The target was an acyl-CoA thioester hydrolase from Rhizobiaceae: MEQAADITVGEVRIPFRDIDMHGHMHNAAYYAHAEAAVAGLWRHRPQGENDPVYFVRKSGCTFHRGLRLDDVARFKVAVTRIGATSLTFAVAITSEGAPVAELEIVWVAVDPATRQPVNVPQTVRDWLKAFLS

The starting design was a 73-residue minibinder: PSEAELFQNEEAAVAFMFEFLEEHYGEKLTPDTEFDWEELDEAYDLLWEYVKKRGVTEENFNAAFDAFMETFQ

Folding the sequences together gives this model.
């Protein structure tokens, strides 16, 4: 019996470039890795010819503890809201099974020609439901 | 007609959406009204929470809301 890879999970060994002068992972690096984890899920989306472009409208992070060089961080992505024109992702970061941080990332679907918010395509909505939490 | 029947007709569904939102916000809405993404998401949530209890399918609702959004472009 073969199981598909879980596209909502990523793992990163924290590299030196993410570490500040005090030996802790830069706050901005948490956002960068969280966005990469969302992209890991998003690349599997159903695509059409006239898809909207998505922009990060806002994001926030709740920090519980710092990560250090060579720590192994696990990223778990969930969808927490499918709005008319927006998508909200939650990214839970753990290391050694303990909570590290939680991020909330909001995307807005935009028509690239008019730059106005547009409805998220129905096929994408249906696909994202598998990841709702 | 029930909301379920109404949402099978795009024009009727869009008219319902305008009337519902005008009642909720207490102000007139026209095709010239500008919505930001937060207002569109709020309108969507208000409408869907109301109509899903009244037999409107998600597929019909989303198609109608697409048409509603297109009136502002």
């Amino acid at each position: 019996m073969e199981q598909a890879a879980d596209i909502t999970v990523g793992e990163v060994r924290i590299p030196f470039r993410d570490i500040d002068m005090h030996g802790h992972m830069h706050n901005a690096a948490y956002y960068a890795h969280a966005e990469a984890a969302v992209a890991g899920l998003w690349r599997h989306r159903p695509q059409g010819e006239n898809d909207p472009v998505y922009f990060v409208r806002k994001s926030g992070c709740t920090f519980h503890r710092g990560l250090r060089l060579d720590d192994v961080a696990r990223f778990k992505v969930a969808v927490t809201r499918i709005g008319a024109t927006s998508l909200t992702f939650a990214v839970a970061i753990t290391s050694e099974g303990a909570p590290v941080a939680e991020l909330e990332i909001v995307w807005v679907a935009v028509d690239p020609a008019t730059r106005q918010p547009v409805n998220v395509p129905q096929t994408v909505r249906d696909w994202l439901k598998a990841f709702l939490s | 007609p029930s909301e379920a029947e109404l949402f099978q007709n795009e024009e009727a569904a869009v008219a319902f959406m305008f009337e519902f939102l005008e009642e909720h916000y207490g102000e007139k809405l026209t095709p010239d009204t500008e919505f930001d993404w937060e207002e569109l998401d709020e309108a969507y949530d208000l409408l869907w929470e109301y109509v899903k209890k009244r037999g409107v399918t998600e597929e019909n609702f989303n198609a109608a809301f697409d048409a509603f959004m297109e009136t502002f472009q």

The site on the target took in strand residues Arg57, Arg81, Ser86 and Val108 to Val110, loop residues Gly83 to Thr85 and Pro117 to Asn119, and helical residues Gln122, Arg125, Asp126 and Lys129. All structures described here were modeled, and all binding outcomes were predicted from them rather than measured. Each variant made one change to the template, meaning the best design up to that point, and was compared with it.

## Variant 1: Y44W

Y44W, in the binder's third helix, came out behind in the prediction. The change replaced a phenol ring with a bulkier indole, but neither design could be placed reliably on the target, so no contacts explained the result.

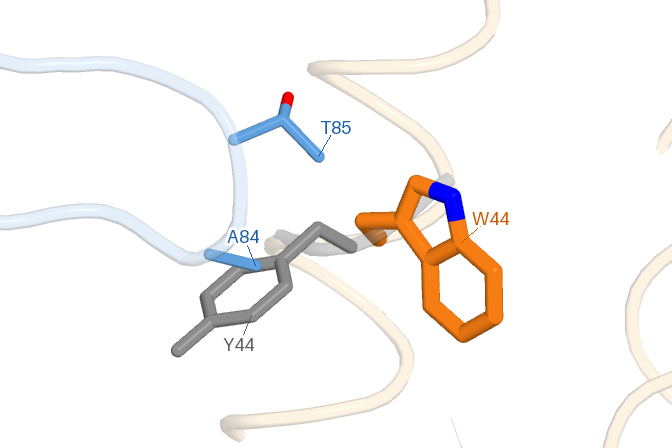
Y44W near target Ala84 and Thr85, with the old binder laid onto the new pose, the old side chain gray, the new one orange and target residues blue. Dashes in these pictures mark polar contacts in a single prediction; the description keeps to bonds found in a majority of the models.

## Variant 2: N62Q

N62Q, in the fourth helix, left predicted binding about the same. The amide side chain grew by a methylene group, and the binder's placement remained uncertain. The starting design stayed as the template.

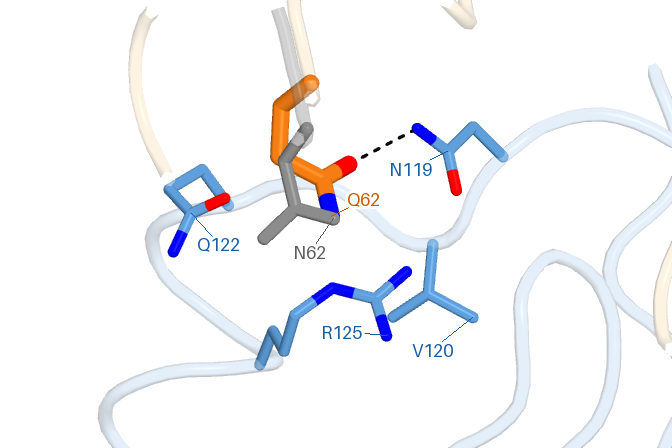
N62Q with target Asn119, Val120, Gln122 and Arg125.

## Variant 3: W37F

W37F, in the third helix, gave a better predicted binder and became the template. With tryptophan the model had found no dependable binding position, whereas Phe37 rested against target Thr85, Val108, Val110 and Pro117. The smaller ring may have fitted this largely nonpolar patch more easily than the indole.

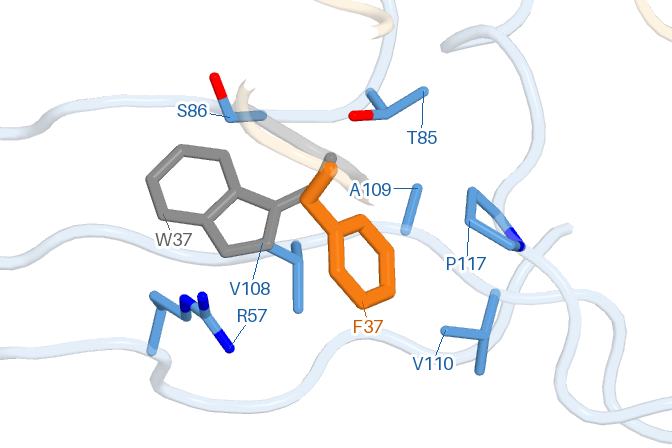
W37F among target residues including Thr85, Val108, Val110 and Pro117.

## Variant 4: Y44W

On the Phe37 template, Y44W was computed to be strongly unfavorable. Binder Tyr44 had lain against target Ala84 and hydrogen-bonded to Arg125, and with tryptophan the complex became uncertain again. An indole has no oxygen to accept a hydrogen bond from arginine, which could explain the loss, as could its bulk.

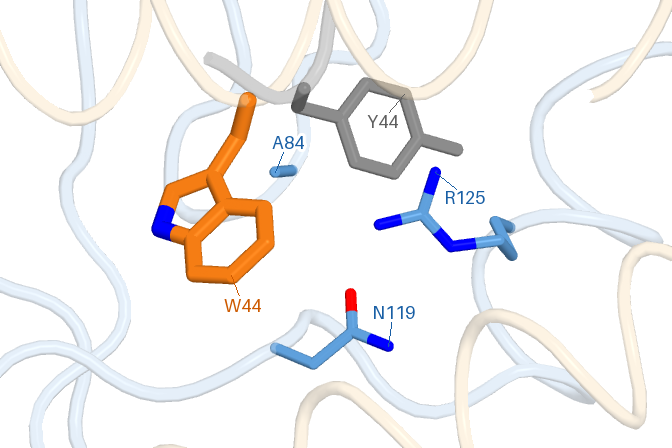
Y44W beside target Ala84, Asn119 and Arg125.

## Variant 5: D66T

D66T, in the fourth helix, was predicted to strengthen binding and was carried forward. Binder Asp66 had both packed against target Asn119 and hydrogen-bonded to it. Thr66 kept only the hydrogen bond, while the backbone of binder Asn62 gained one to the same target residue. A compact, neutral side chain may have let the helix settle better against this loop.

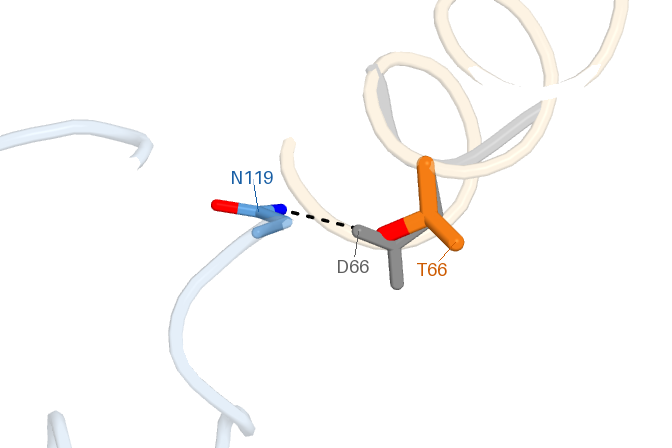
D66T next to target Asn119.

## Variant 6: N62Q

With Phe37 and Thr66 in place, N62Q made the design less likely to bind, by the model. Binder Asn62 had hydrogen-bonded to target Gln122 and, through its backbone, to Asn119. Gln62 still leaned on target Gln122 and Arg125 but traded those bonds for a side-chain bond to Asn119, and binder Gln73 gained a bond to the backbone of target Pro117. The shorter amide apparently matched the local spacing better.

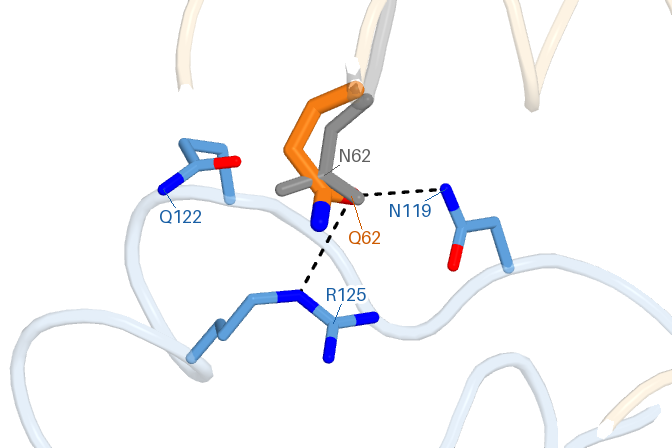
N62Q with target Asn119, Gln122 and Arg125.

## Variant 7: Y44F

Y44F came out far behind in the prediction. Binder Tyr44 had packed against target Ala84 and Arg125 and hydrogen-bonded to the arginine, while the phenylalanine variant had no reliable placement. Only the hydroxyl had been removed, which suggested that its hydrogen bond mattered and that an aromatic ring alone was insufficient.

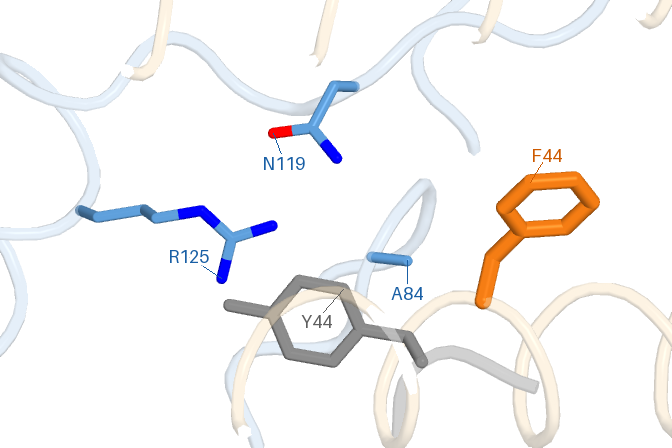
Y44F beside target Ala84, Asn119 and Arg125.

## Variant 8: L40R

L40R, in the third helix, was predicted to weaken binding greatly. Binder Leu40 had sat against target Thr85 and Pro117, and with arginine the model no longer settled on a complex. A charged group was probably ill suited to the threonine methyl and proline ring, which offer little in return for the water it must shed.

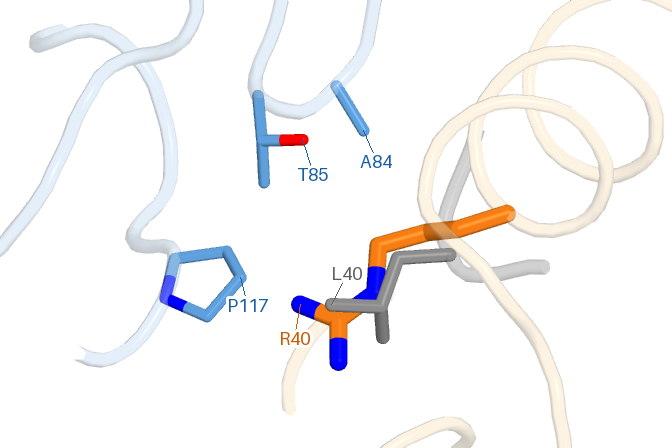
L40R near target Ala84, Thr85 and Pro117.

## Variant 9: T66R

A much poorer predicted binder resulted from T66R. Binder Thr66 had hydrogen-bonded to target Asn119, but the arginine variant could not be positioned with confidence. Aspartate and threonine had both made that bond with short side chains, so arginine was perhaps too long, or its positive charge unwelcome at a site rich in basic residues.

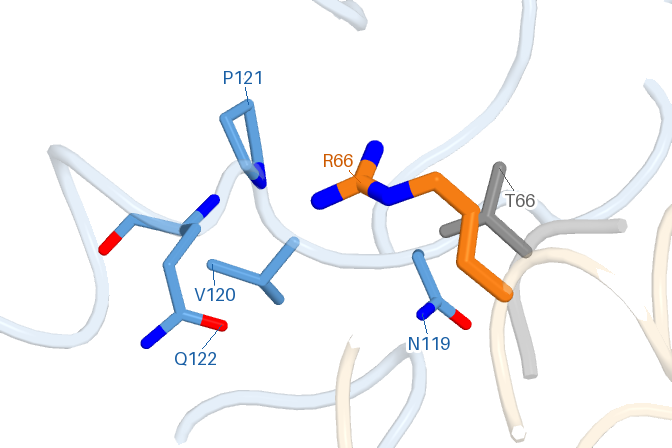
T66R along target Asn119, Val120, Pro121 and Gln122.

## Variant 10: D45G

D45G, in the third helix, was computed to be highly unfavorable. It removed the carboxylate that had formed a salt bridge with target Arg81, and the binding arrangement became uncertain. Glycine also tends to destabilize helices, so the lost charge pair and a looser helix may both have contributed.

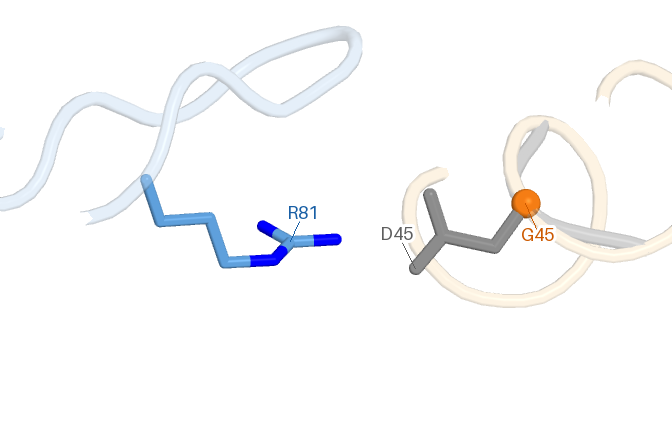
D45G near target Arg81, with the variant laid onto the earlier design's pose.

## Variant 11: Y44W

Made on the template carrying Phe37 and Thr66, Y44W fell far behind in the prediction. No trustworthy complex replaced the one in which binder Tyr44 had touched target Ala84 and both packed against and hydrogen-bonded to Arg125. As with phenylalanine, the missing hydroxyl was a likely cause.

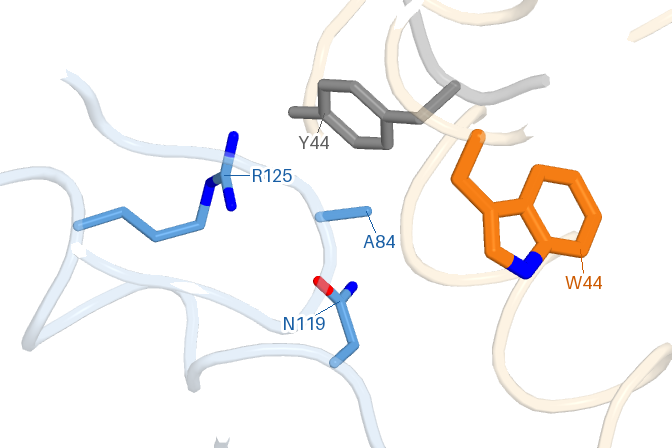
Y44W with target Ala84, Asn119 and Arg125.

## Variant 12: L40W

L40W made the design far more likely to bind, by the model, and joined W37F and D66T in the template. Trp40 lay against target Thr85 and Pro117, just as leucine had. Elsewhere, binder Phe37 exchanged its packing against Thr85 for a backbone hydrogen bond to it, while binder Phe65 and Met69 lost their packing against target Ala84 and Thr85, respectively.

These contacts did not by themselves explain so large a gain. The broad indole plausibly covered the threonine and proline more fully than leucine, without the charge that arginine had brought.

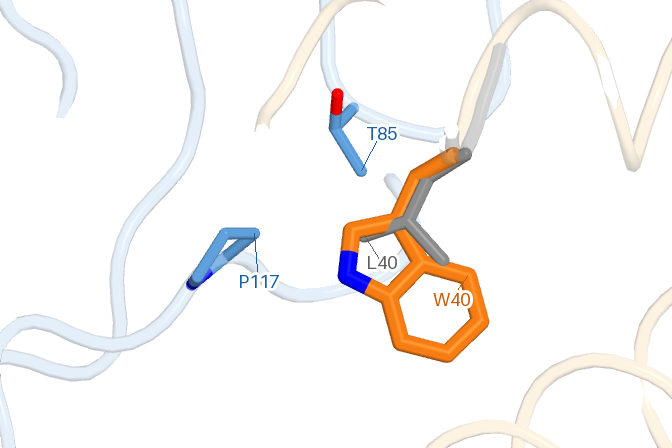
L40W against target Thr85 and Pro117.

## Variant 13: E38K

The charge reversal E38K, in the third helix, was predicted to weaken binding. Binder Glu38 had formed a salt bridge with target Arg57, whereas Lys38 found no lasting partner on the target. Replacing an attraction with a like charge was the probable cost.

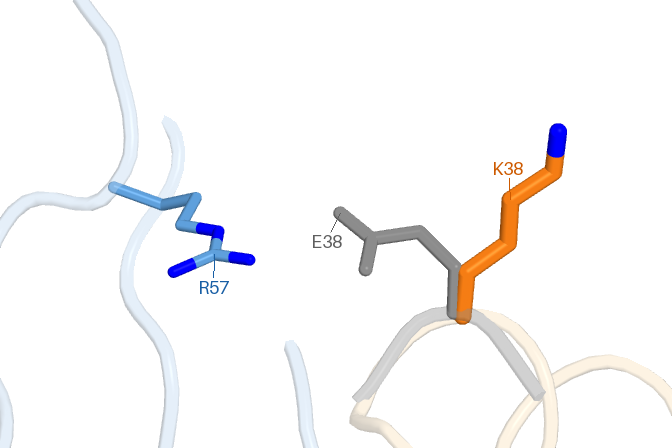
E38K near target Arg57.

## Variant 14: D41N

D41N, also in the third helix, produced a far poorer predicted binder. Binder Asp41 had nestled against target Arg81 and Gly83 and formed a salt bridge with that arginine. It had also hydrogen-bonded to the target backbone at Ala84 and Thr85 and to the side chains of Thr85 and Ser86.

Asn41 kept those hydrogen bonds but lost the salt bridge and the packing. Binder Phe37 also lost its backbone bond to target Thr85, while binder Tyr44 gained packing against target Arg125. Since asparagine is nearly the same size as aspartate, the result pointed to the negative charge.

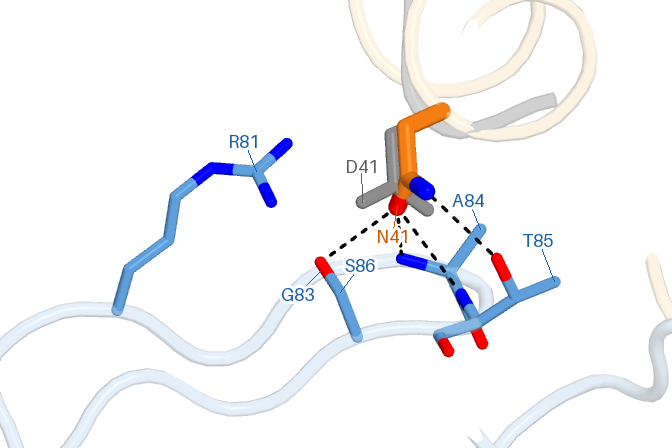
D41N with target Arg81 and Gly83 to Ser86.

## Variant 15: D41E

D41E was computed to be strongly unfavorable. Glu41 retained the salt bridge with target Arg81 and the hydrogen bonds, even adding one to the backbone of target Ser86. Around it, however, binder Phe37 lost its backbone bond to target Thr85, binder Trp40 its packing against that threonine, and binder Asn62 its packing against target Gln122. Binder Tyr44 and Met69 gained packing against target Arg125 and Thr85, respectively. The extra methylene may have nudged the binder out of its seat, implying that length mattered here as well as charge.

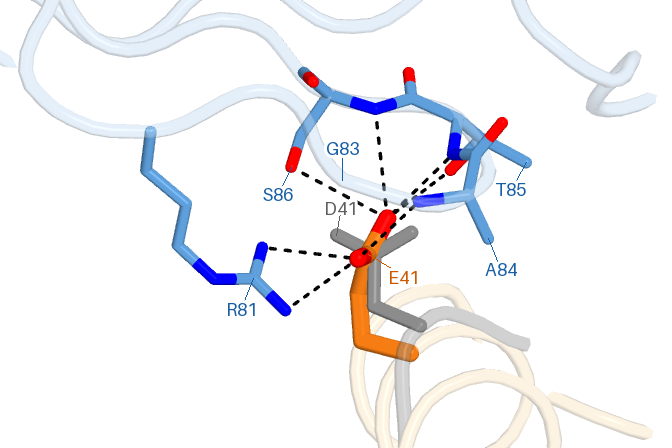
D41E with target Arg81 and Gly83 to Ser86.

## Variant 16: F65N

F65N, in the fourth helix, came out behind in the prediction. Binder Phe65 had only grazed target Ala84 and Asn119. Asn65 packed against Asn119 and hydrogen-bonded to it, and binder Met69 regained contact with target Thr85. The added contacts left the decline unexplained.

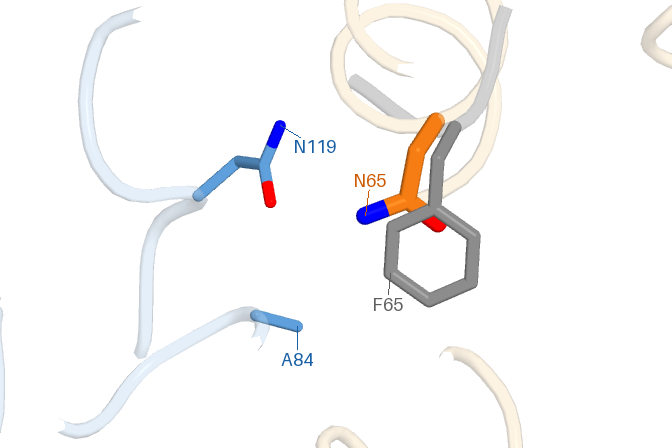
F65N near target Ala84 and Asn119.

## Variant 17: F65L

By the model, the F65L variant was much less likely to bind. Leu65 packed against target Asn119, which phenylalanine had merely brushed, so again the interface offered no clear reason. With both a polar and an aliphatic replacement falling behind, the ring may have been supporting the binder's own fold, though that would not explain why leucine fared worse.

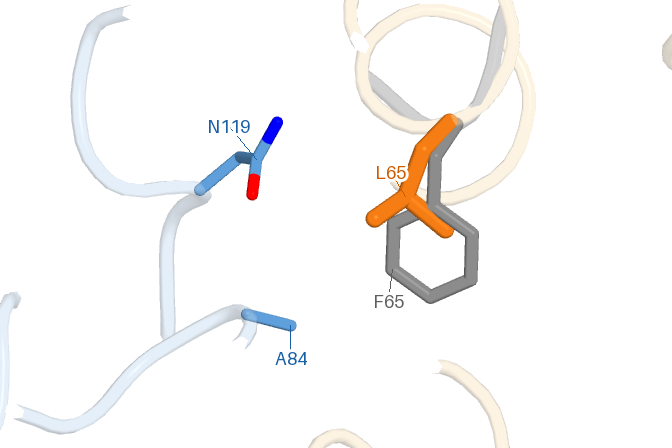
F65L near target Ala84 and Asn119.

## Variant 18: E59T

E59T, in the fourth helix, was computed to be roughly neutral and was not kept. Glutamate and threonine each made only glancing contact with target Gln122, consistent with a peripheral position that contributed little.

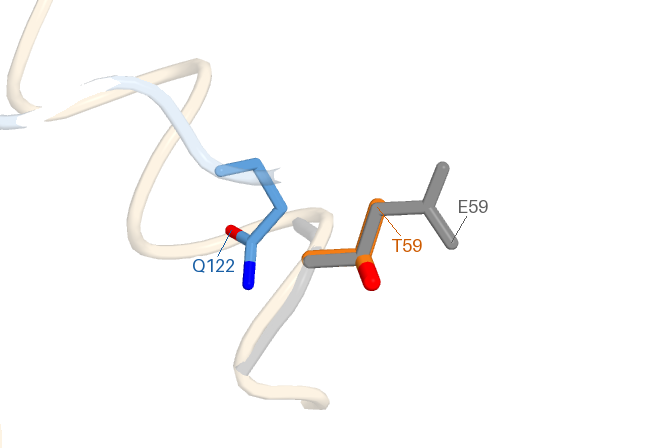
E59T beside target Gln122.

## Variant 19: E58Q

Predicted binding weakened with E58Q, in the fourth helix. Binder Glu58 had formed a salt bridge with target Lys129 while lying close to the like-charged target Asp126. Gln58 removed that repulsion but held the lysine by only a hydrogen bond. The salt bridge seemed to have been worth more than the repulsion cost.

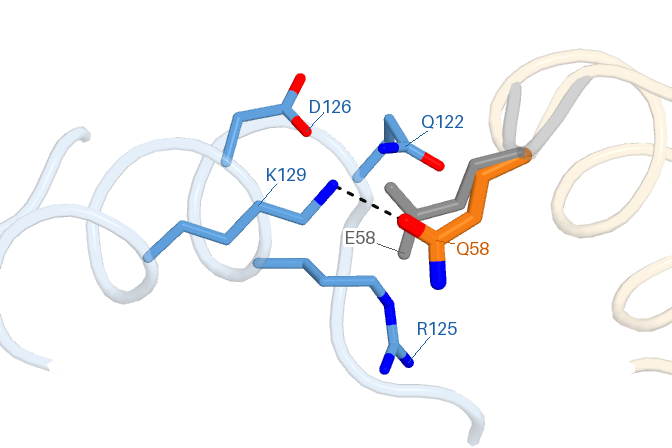
E58Q with target Gln122, Arg125, Asp126 and Lys129.

## The final design

The best design was variant 12, which carried W37F, L40W and D66T and was a far better predicted binder than the start, with a confidently modeled interface.

Its sequence was: PSEAELFQNEEAAVAFMFEFLEEHYGEKLTPDTEFDFEEWDEAYDLLWEYVKKRGVTEENFNAAFTAFMETFQ

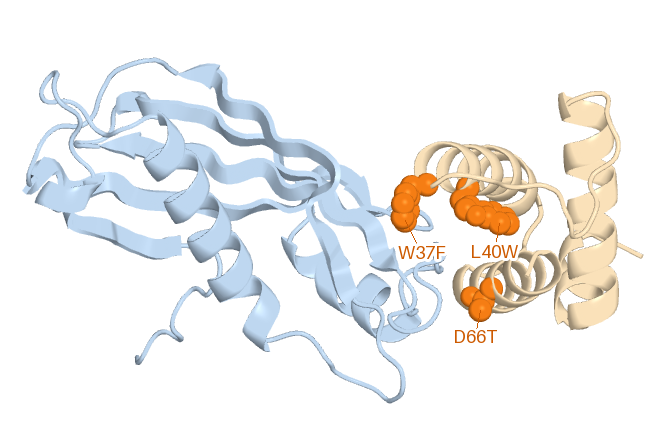
The whole final complex, with the target pale blue, the binder pale orange and the side chains that differ from the start as orange spheres.

## What the predictions favored

On the binder's third helix, the predictions favored aromatic rings sized to the target's nonpolar surface: phenylalanine at 37 against target Val108, Val110, Pro117 and Arg57, and tryptophan at 40 against target Thr85 and Pro117. Position 41 called for aspartate, whose charge and short reach appeared to suit target Arg81 and the stretch from Gly83 to Ser86. Position 44 called for tyrosine, with its hydroxyl available to target Arg125. Acidic binder residues at 38, 45 and 58 were preferred opposite target Arg57, Arg81 and Lys129, respectively.

On the fourth helix, the model preferred the short, neutral polar side chains of Asn62 and Thr66 near target Asn119. It also preferred binder Phe65 despite its faint contact with the target, while position 59 tolerated threonine. Binder Met69 lay along target Pro117 to Asn119 but was never varied.

The predictions argued against removing or reversing the acidic charges that paired with the target, placing arginine at 40 or 66, lengthening the side chain at 41 or 62, and exchanging binder Tyr44 for an aromatic residue without its hydroxyl.